Our target is a HAD family hydrolase from a Dehalococcoidia bacterium, possibly one domain of the full protein.

Target sequence: MTRYQHIIWDWNGTLLDDREVVVRVMNGFLAERSLPPLTEERYRRIFDFPVRRYYEALGFDLAAEPFADLALRWAAAYGASWQTGKLRAGARETLEALSTAGVTHSVLSAAEQSLLYEQAAHFGLDDAIGAFIGIDDHHAESKLEHGRRWLAAAAVDPAHTVMIGDTTHDYEVGRALGVDVVLFADGHHALDRLKPLGVPLIHTLPEVVALIGPTALAPGVTKR

We started from a helical minibinder of 63 residues: MASFWEELYSMTSEERREKMRRIIQKYKDGGASSRKMTDDEVDMLFYFANSSVFFELLEELEQ

Here is the predicted structure of the unmutated complex.
């Protein structure tokens, strides 16, 4: 009936709208050093790993200031602030509409498992998502092996599964899992970083409903 | 050239925990040791700073 029967969601930048928190916390650090403020638009263009390059682009003097200490202090400030983030606009409605149509959901995230559970509970998604798969220290297998094992145990057919994320990394993960990839263009990575990957792009989460709904569509962004 | 994500996804949880233990110890040692932290090591600190594994290891190393 539907093109896809299961959706694997990324968390940060996709279902969790934490970009404003990330930028606001960084702006506190920049202001303390009289450095120019960071906009969300610039953040989306330049944030990547290794984070040293990101900090250098922002103007921190990493020869004078211990970089590991600065990075850790930023991470701690984010940890005290992520609760002020938001669930992505339209996320609950999208998950519910798709569940009503018989589509199942999982989250696959590079976030650490205990933090992922805490955030999912805070935003009230633990009953809307069948599984939350983060990085944890209780399994001997790699994250990719864990994701594959979960898909097999859940009887999820990769040929009818799509991964939805917001970064070039999410594209690589979906490809490694053997599932289709759709990218959300209003998360952590700017559109011009995503377009070269050649996969369908969405600009709002409710667009997924049209992509997956009862009418069979070609893989990709639906425009109606 | 392995990306941060490729390395992160290739590690078992035991390998990751042991790597985090060494990274946290290197940071706590300070001085020349912490200034020699690689980009990968700082990325790991940055990414896992709010995790239960980080806080557990921090307590272990303080005892």
């Amino acid at each position: 009936m539907t093109r896809y029967q299961h959706i694997i969601w990324d968390w940060n930048g996709t279902l969790l709208d934490d970009r404003e928190v990330v930028v606001r916390v960084m702006n506190g650090f920049l202001a303390e050093r009289s450095l120019p403020p960071l906009t969300e638009e610039r953040y989306r263009r330049i944030f990547d790993f290794p984070v040293r390059r990101y900090y250098e682009a922002l103007g921190f003097d990493l020869a004078a200031e211990p970089f590991a200490d600065l990075a850790l202090r930023w991470a701690a400030a984010y940890g005290a602030s992520w609760q002020t983030g938001k669930l992505r606009a339209g996320a609950r409605e999208t998950l519910e509409a798709l569940s009503t149509a018989g589509v199942t959901h999982s989250v696959l995230s590079a976030a650490e498992q205990s933090l992922l559970y805490e955030q999912a509970a805070h935003f009230g998604l633990d009953d809307a998502i069948g599984a939350f798969i983060g990085i944890d220290d209780h399994h001997a297998e790699s994250k990719l092996e864990h994701g594959r094992r979960w898909l097999a145990a859940a009887a999820v057919d990769p040929a009818h599964t799509v991964m939805i994320g917001d970064t070039t990394h999410d594209y690589e993960v979906g490809r490694a899992l053997g599932v289709d990839v759709v990218l959300f263009a209003d998360g952590h990575h700017a559109l011009d970083r995503l377009k070269p990957l050649g996969v369908p792009l969405i600009h709002t989460l409710p667009e997924v409903v049209a992509l997956i709904g009862p009418t069979a569509l070609a893989p990709g962004v639906t425009k109606r | 050239m392995a990306s941060f994500w490729e390395e992160l996804y290739s590690m078992t949880s035991e390998e990751r925990r042991e790597k985090m233990r060494r990274i946290i110890q290197k940071y706590k040692d300070g001085g020349a040791s912490s200034r020699k932290m690689t980009d990968d090591e700082v990325d790991m600190l940055f990414y896992f700073a709010n995790s239960s594994v980080f806080f557990e290891l921090l307590e272990e190393l303080e005892q």

The site spanned two regions of the target. One ran from F49 to R52 and along the helix bearing F67, A68, L72 and W74. The other included A110, E112, the acidic loop from I135 to S142, and the helical residues K143, H169 and V173. Every structure and binding effect you will meet here was predicted rather than measured.

## Candidate 1

With M11R + R35F, computed binding went down sharply. Both were binder loop positions at the fringe, M11 grazing target E141 and S142, and R35 grazing target P66. No reliable pose emerged, and such faint contacts do not explain the loss. We kept the starting design.

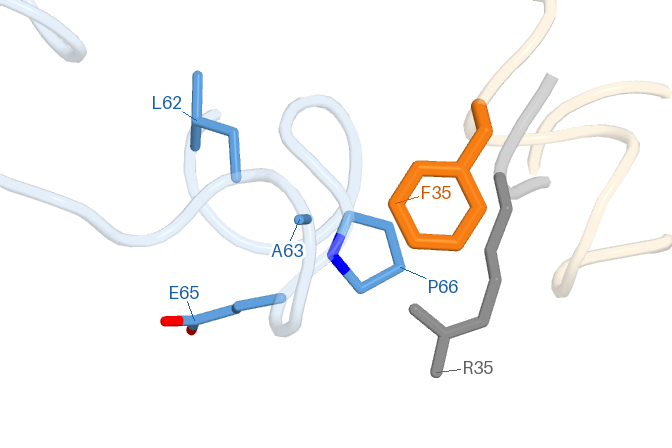
R35F near target E65 and P66, with the old side chain gray, the new one orange and target residues blue. Only one of the repeated predictions is pictured each time, with dashes for its possible hydrogen bonds; the text goes by what most predictions agree on, which may be fewer bonds.

## Candidate 2

W5F + R35K + V42E ranked better and became the running best. In the binder's first helix, the smaller F5 kept tryptophan's packing on target F49, A110 and H169, while K35 made no lasting contact. In the third helix, V42 had rested on target F67 and A68. E42 still reached F67 and formed a salt bridge with target R52, as binder D39 lost its own. A carboxylate beside that arginine makes sense, but we cannot credit one change alone.

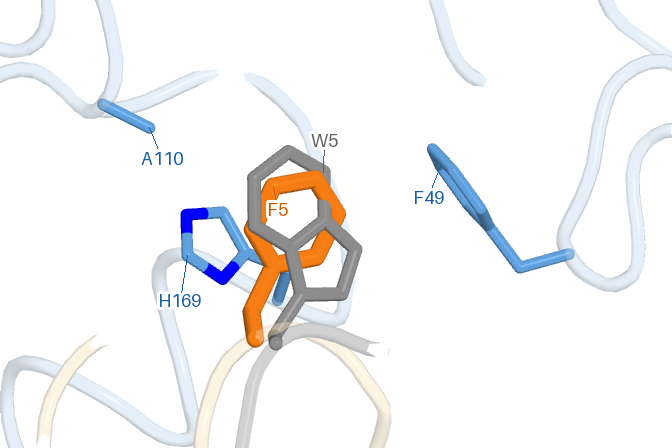
W5F beside target F49, A110 and H169.

## Candidate 3

Computed binding went up again with R16Q + L45F, and both were carried forward. In the binder's second helix, R16 had packed on target I135 and paired with D137, whereas neutral Q16 hydrogen-bonded to the backbone of D136. Binder F45 touched target A68, where leucine had touched A68 and L72. Elsewhere, binder E6 lost an unfavorable approach to target E172, and binder Y9 gained packing on L108. These shifts may have outweighed the lost contacts.

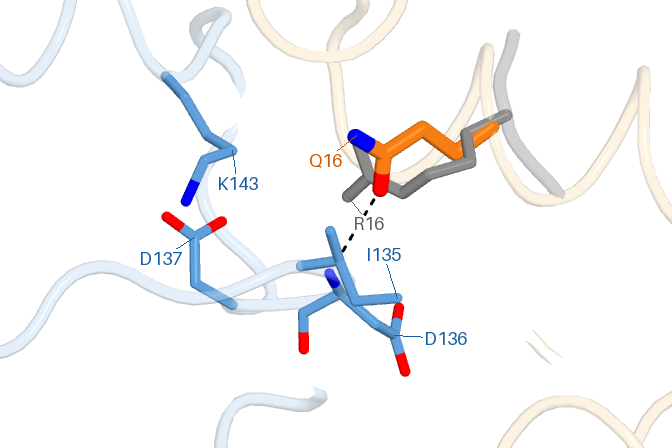
R16Q near target I135, D136 and D137.

## Candidate 4

Y9F + K28L + Y47I ranked better, giving us a new running best. Binder Y9 had nestled among target L108, S109, A110, K143, L144 and V173. F9 kept all that packing and the backbone hydrogen bonds to K143 and L144, losing only a hydrogen bond to the backbone of A110. This largely nonpolar pocket apparently did not need the hydroxyl. Binder I47 kept target F49 but let go of A110, and position 28 had no stable contact before or after.

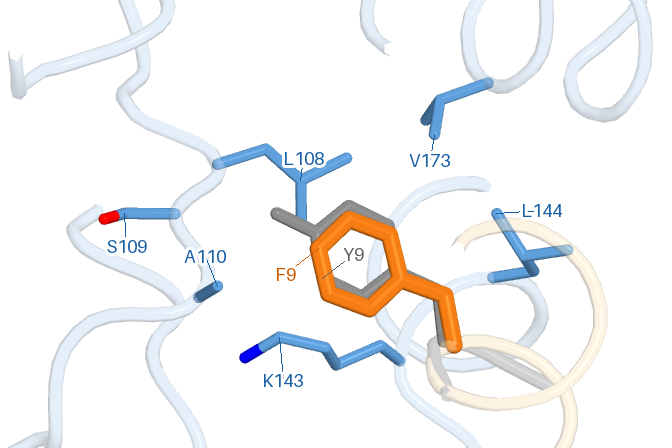
Y9F among target L108, A110, K143, L144 and V173.

## Candidate 5

F9V + D43F sent computed binding far down, leaving no trustworthy pose. Valine probably underfilled the pocket around binder F9. Binder D43 had packed on target F49 and P50 and hydrogen-bonded to the backbone of V51, a bond a phenylalanine side chain cannot make. Either loss could have mattered.

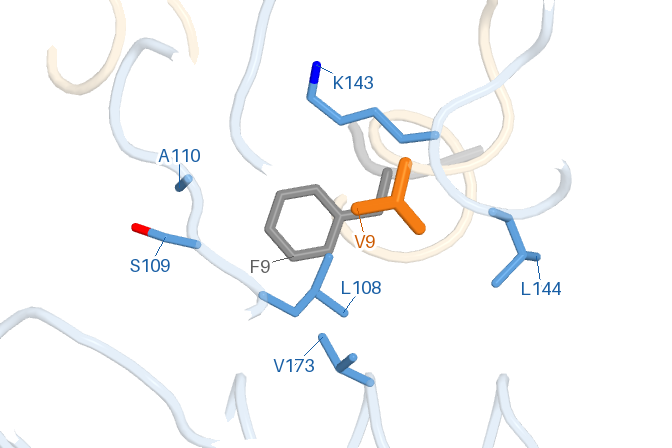
F9V with target L108, A110, L144 and V173.

## Candidate 6

F9K + T12S + D39E ranked far worse. Binder K9 stayed against target K143 and L144 but lost L108, S109, A110 and V173. As with valine, removing the ring was a likely cost, here compounded by a charge. Binder S12 kept threonine's contacts with target A140 and E141. Binder E39 still touched target P50 and added a salt bridge to R53, which did not rescue the combination.

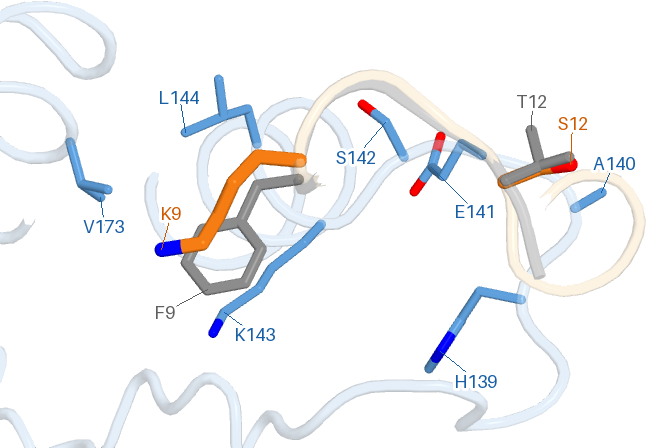
F9K + T12S beside target A140, E141, K143 and L144.

## Candidate 7

For R17Q + D39L + N50Y, computed binding dropped steeply, and no pose was dependable. Binder R17 had formed a salt bridge with target D136, D39 had rested on target P50, and binder N50 had hydrogen-bonded to the backbone of target A75. Glutamine lacks the charge, and tyrosine may have been too bulky for that loop position.

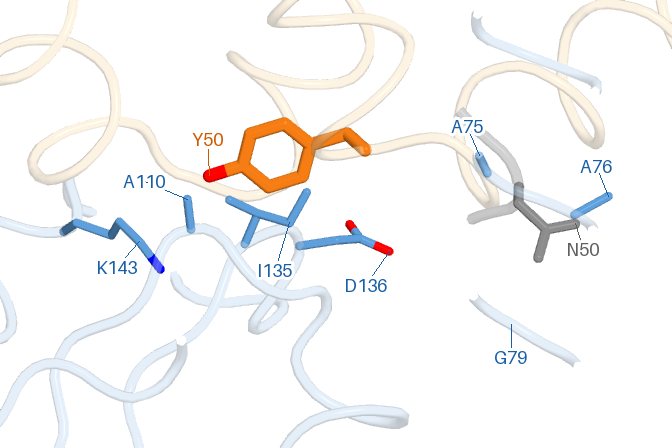
N50Y laid onto the earlier design's pose, near target A75, A76 and G79.

## Candidate 8

E6L + D43I + S51H ranked worse. Binder L6 touched target A176, as glutamate had. Binder H51 extended serine's packing on target E112 to I135 and added hydrogen bonds to the backbone of A110 and E112. Binder I43 kept target F49 and P50 but lost the bond to V51. That fits the idea that aspartate offered something hydrophobic side chains could not, although contacts elsewhere shifted too.

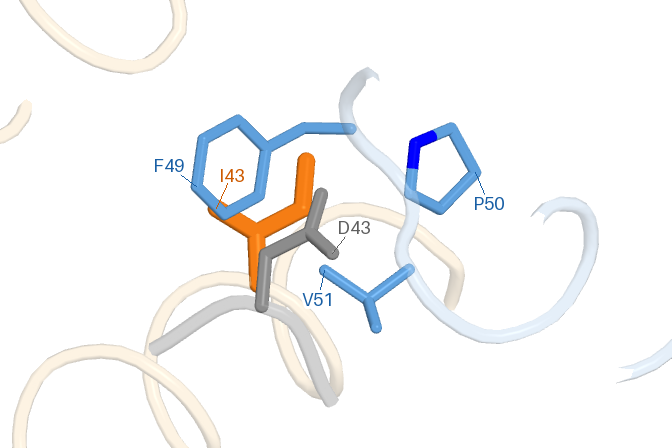
D43I beside target F49, P50 and V51.

## Candidate 9

Computed binding went down with F5Y + M11I + F48W. Binder Y5 kept target H169 and reached A110 and V173, but left F49, as did binder F46. The larger W48 only brushed target I135, where phenylalanine had packed, and binder I11 stayed peripheral. Enlarging the two aromatic side chains may have loosened their fit.

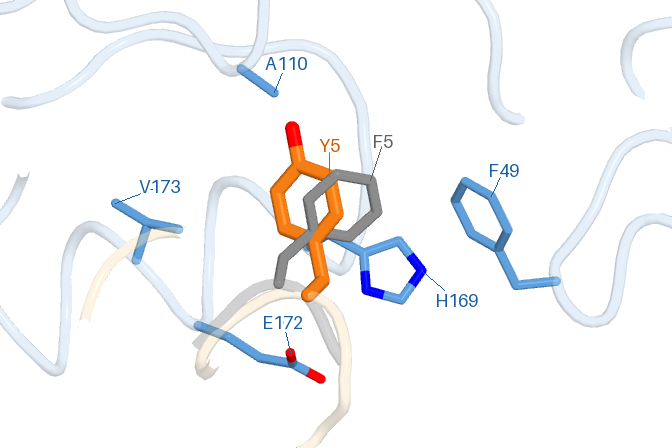
F5Y among target F49, A110, H169 and V173.

## Candidate 10

S3N + I47P + S52K ranked far worse and could not be placed with confidence. Binder S3 had hydrogen-bonded to target E172, and binder S52 to E112. I47 had packed on target F49 from the binder's third helix. Proline lacks a backbone hydrogen-bond donor and may have distorted that helix, though we cannot separate this from losing the serines.

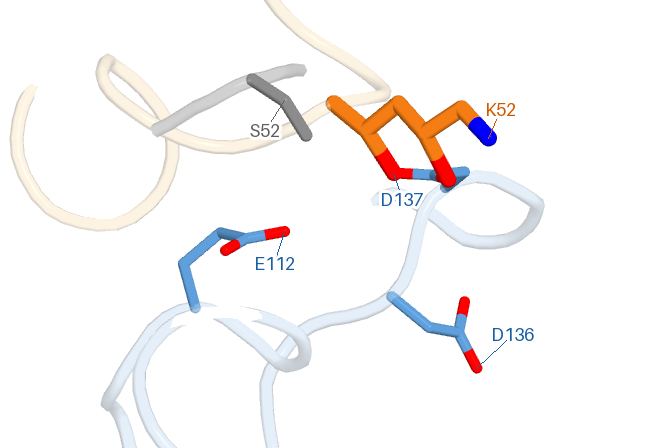
S52K near target E112, D136 and D137.

## Candidate 11

F4L + F5R + D43Y brought a large fall in computed binding, with no credible pose. All three original binder residues had touched target F49. Removing two rings, putting a charge beside that aromatic residue and replacing the hydrogen-bonding aspartate plausibly dismantled the patch.

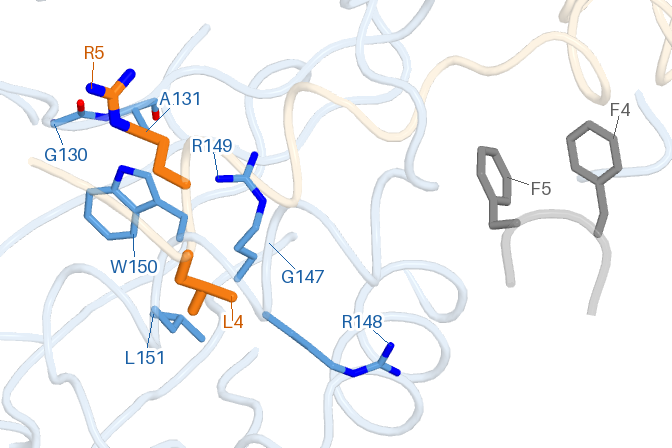
F5R + F4L laid onto the earlier design's pose, with target G147, R148, R149 and W150.

## Candidate 12

E6A + E42D + S51M also ranked far worse, and its placement was unresolved. Binder E6 had lain against target A176, S51 against E112, and E42 against F67 while pairing with R52. Aspartate keeps the charge but may have been too short for those contacts. The other two changes could equally have been responsible.

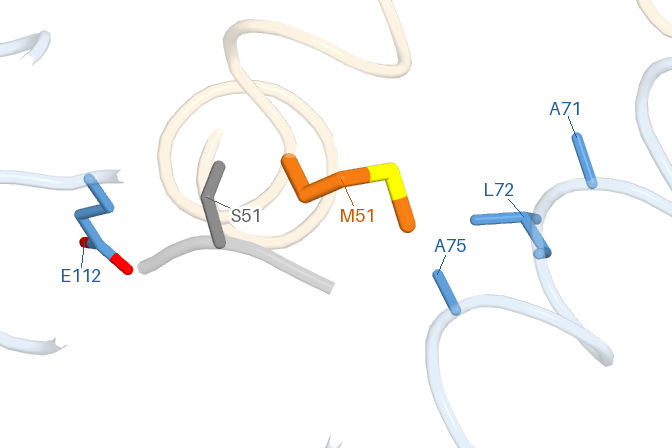
S51M laid onto the earlier design's pose, near target L72, A75 and E112.

## Candidate 13

With F5A + F45Y + F46W, computed binding fell a long way, and no convincing pose remained. Alanine removed the binder ring that had met target F49 and H169. Binder F45 had by now settled on target A68 and L72, and F46 among F49, V51, F67 and W74. A hydroxyl on the first and extra bulk on the second may have suited these nonpolar surfaces poorly.

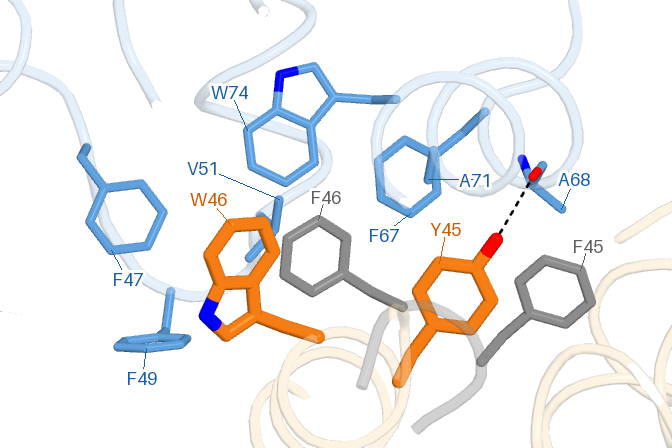
F46W + F45Y with target F49, V51, F67, A68 and W74.

## Candidate 14

E6L + A49Y ranked far worse. Binder L6 now only skimmed target A176 and its neighbors. In the binder loop after the third helix, A49 had packed on target L72, whereas Y49 met A75 instead. Nearby, binder N50 lost its hydrogen bond to target A75, and S52 lost its backbone bond to E112, suggesting that the large ring displaced the loop.

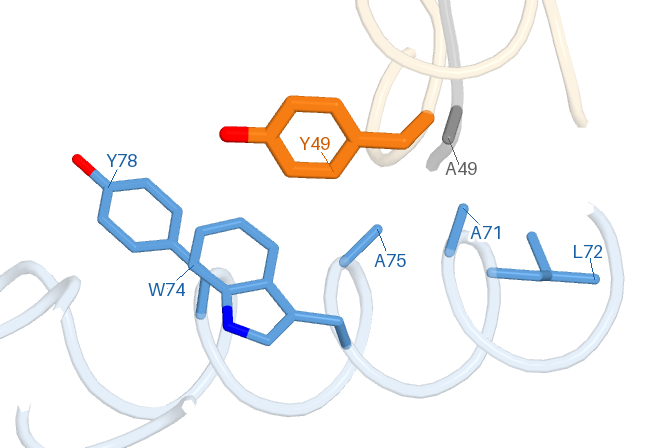
A49Y beside target L72 and A75.

## Candidate 15

Computed binding went down with F45Y + A49L. Binder Y45 gained a hydrogen bond to the backbone of target A68 but lost L72. Binder L49 spread across target A71, L72 and A75, while binder F46 lost W74. As with tyrosine, extra bulk at position 49 may have pushed neighbors out of place, though neither change was tested alone.

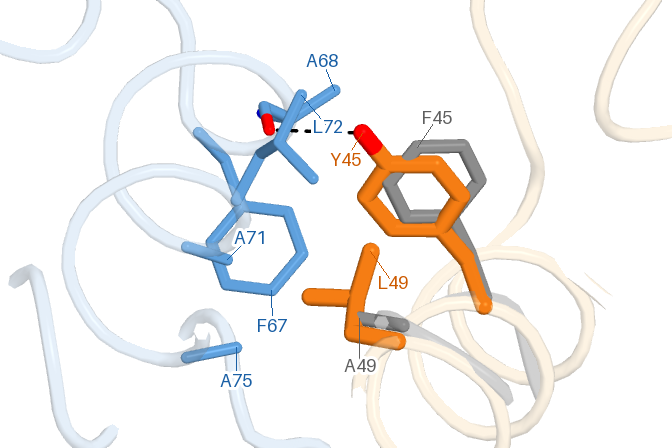
F45Y + A49L along target A68, A71, L72 and A75.

## What this target wants

The best design overall was candidate 4, carrying W5F + Y9F + R16Q + K28L + R35K + V42E + L45F + Y47I. It ranked far better than the start, with a confidently predicted interface.

Final sequence: MASFFEELFSMTSEEQREKMRRIIQKYLDGGASSKKMTDDEEDMFFIFANSSVFFELLEELEQ

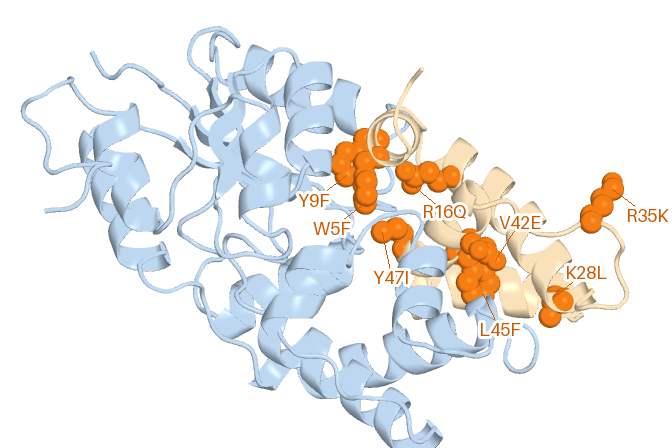
The final complex, with the target pale blue, the binder pale orange and side chains that differ from the start as orange spheres.

Changes always came in groups, so take these lessons as inferences. The predictions favor two hydrophobic clusters. Binder F9 filled the pocket at target L108, L144 and V173. Binder F4, F5, F46 and I47 gathered around target F49, with F45 on the nearby A68 and L72. Phenylalanine also suited binder position 48, against target I135.

Around these, the predictions favor well-placed polar groups: binder D43 for the backbone of target V51, E42 for target R52, R17 for target D136, N50 for the backbone of target A75, and S52 for target E112.

They argue against small or charged residues at binder positions 5 and 9, hydrophobic replacements for D43, proline in the third helix, and extra bulk at 46, 48 or 49. New contacts were not enough when a candidate disturbed the ones already in place.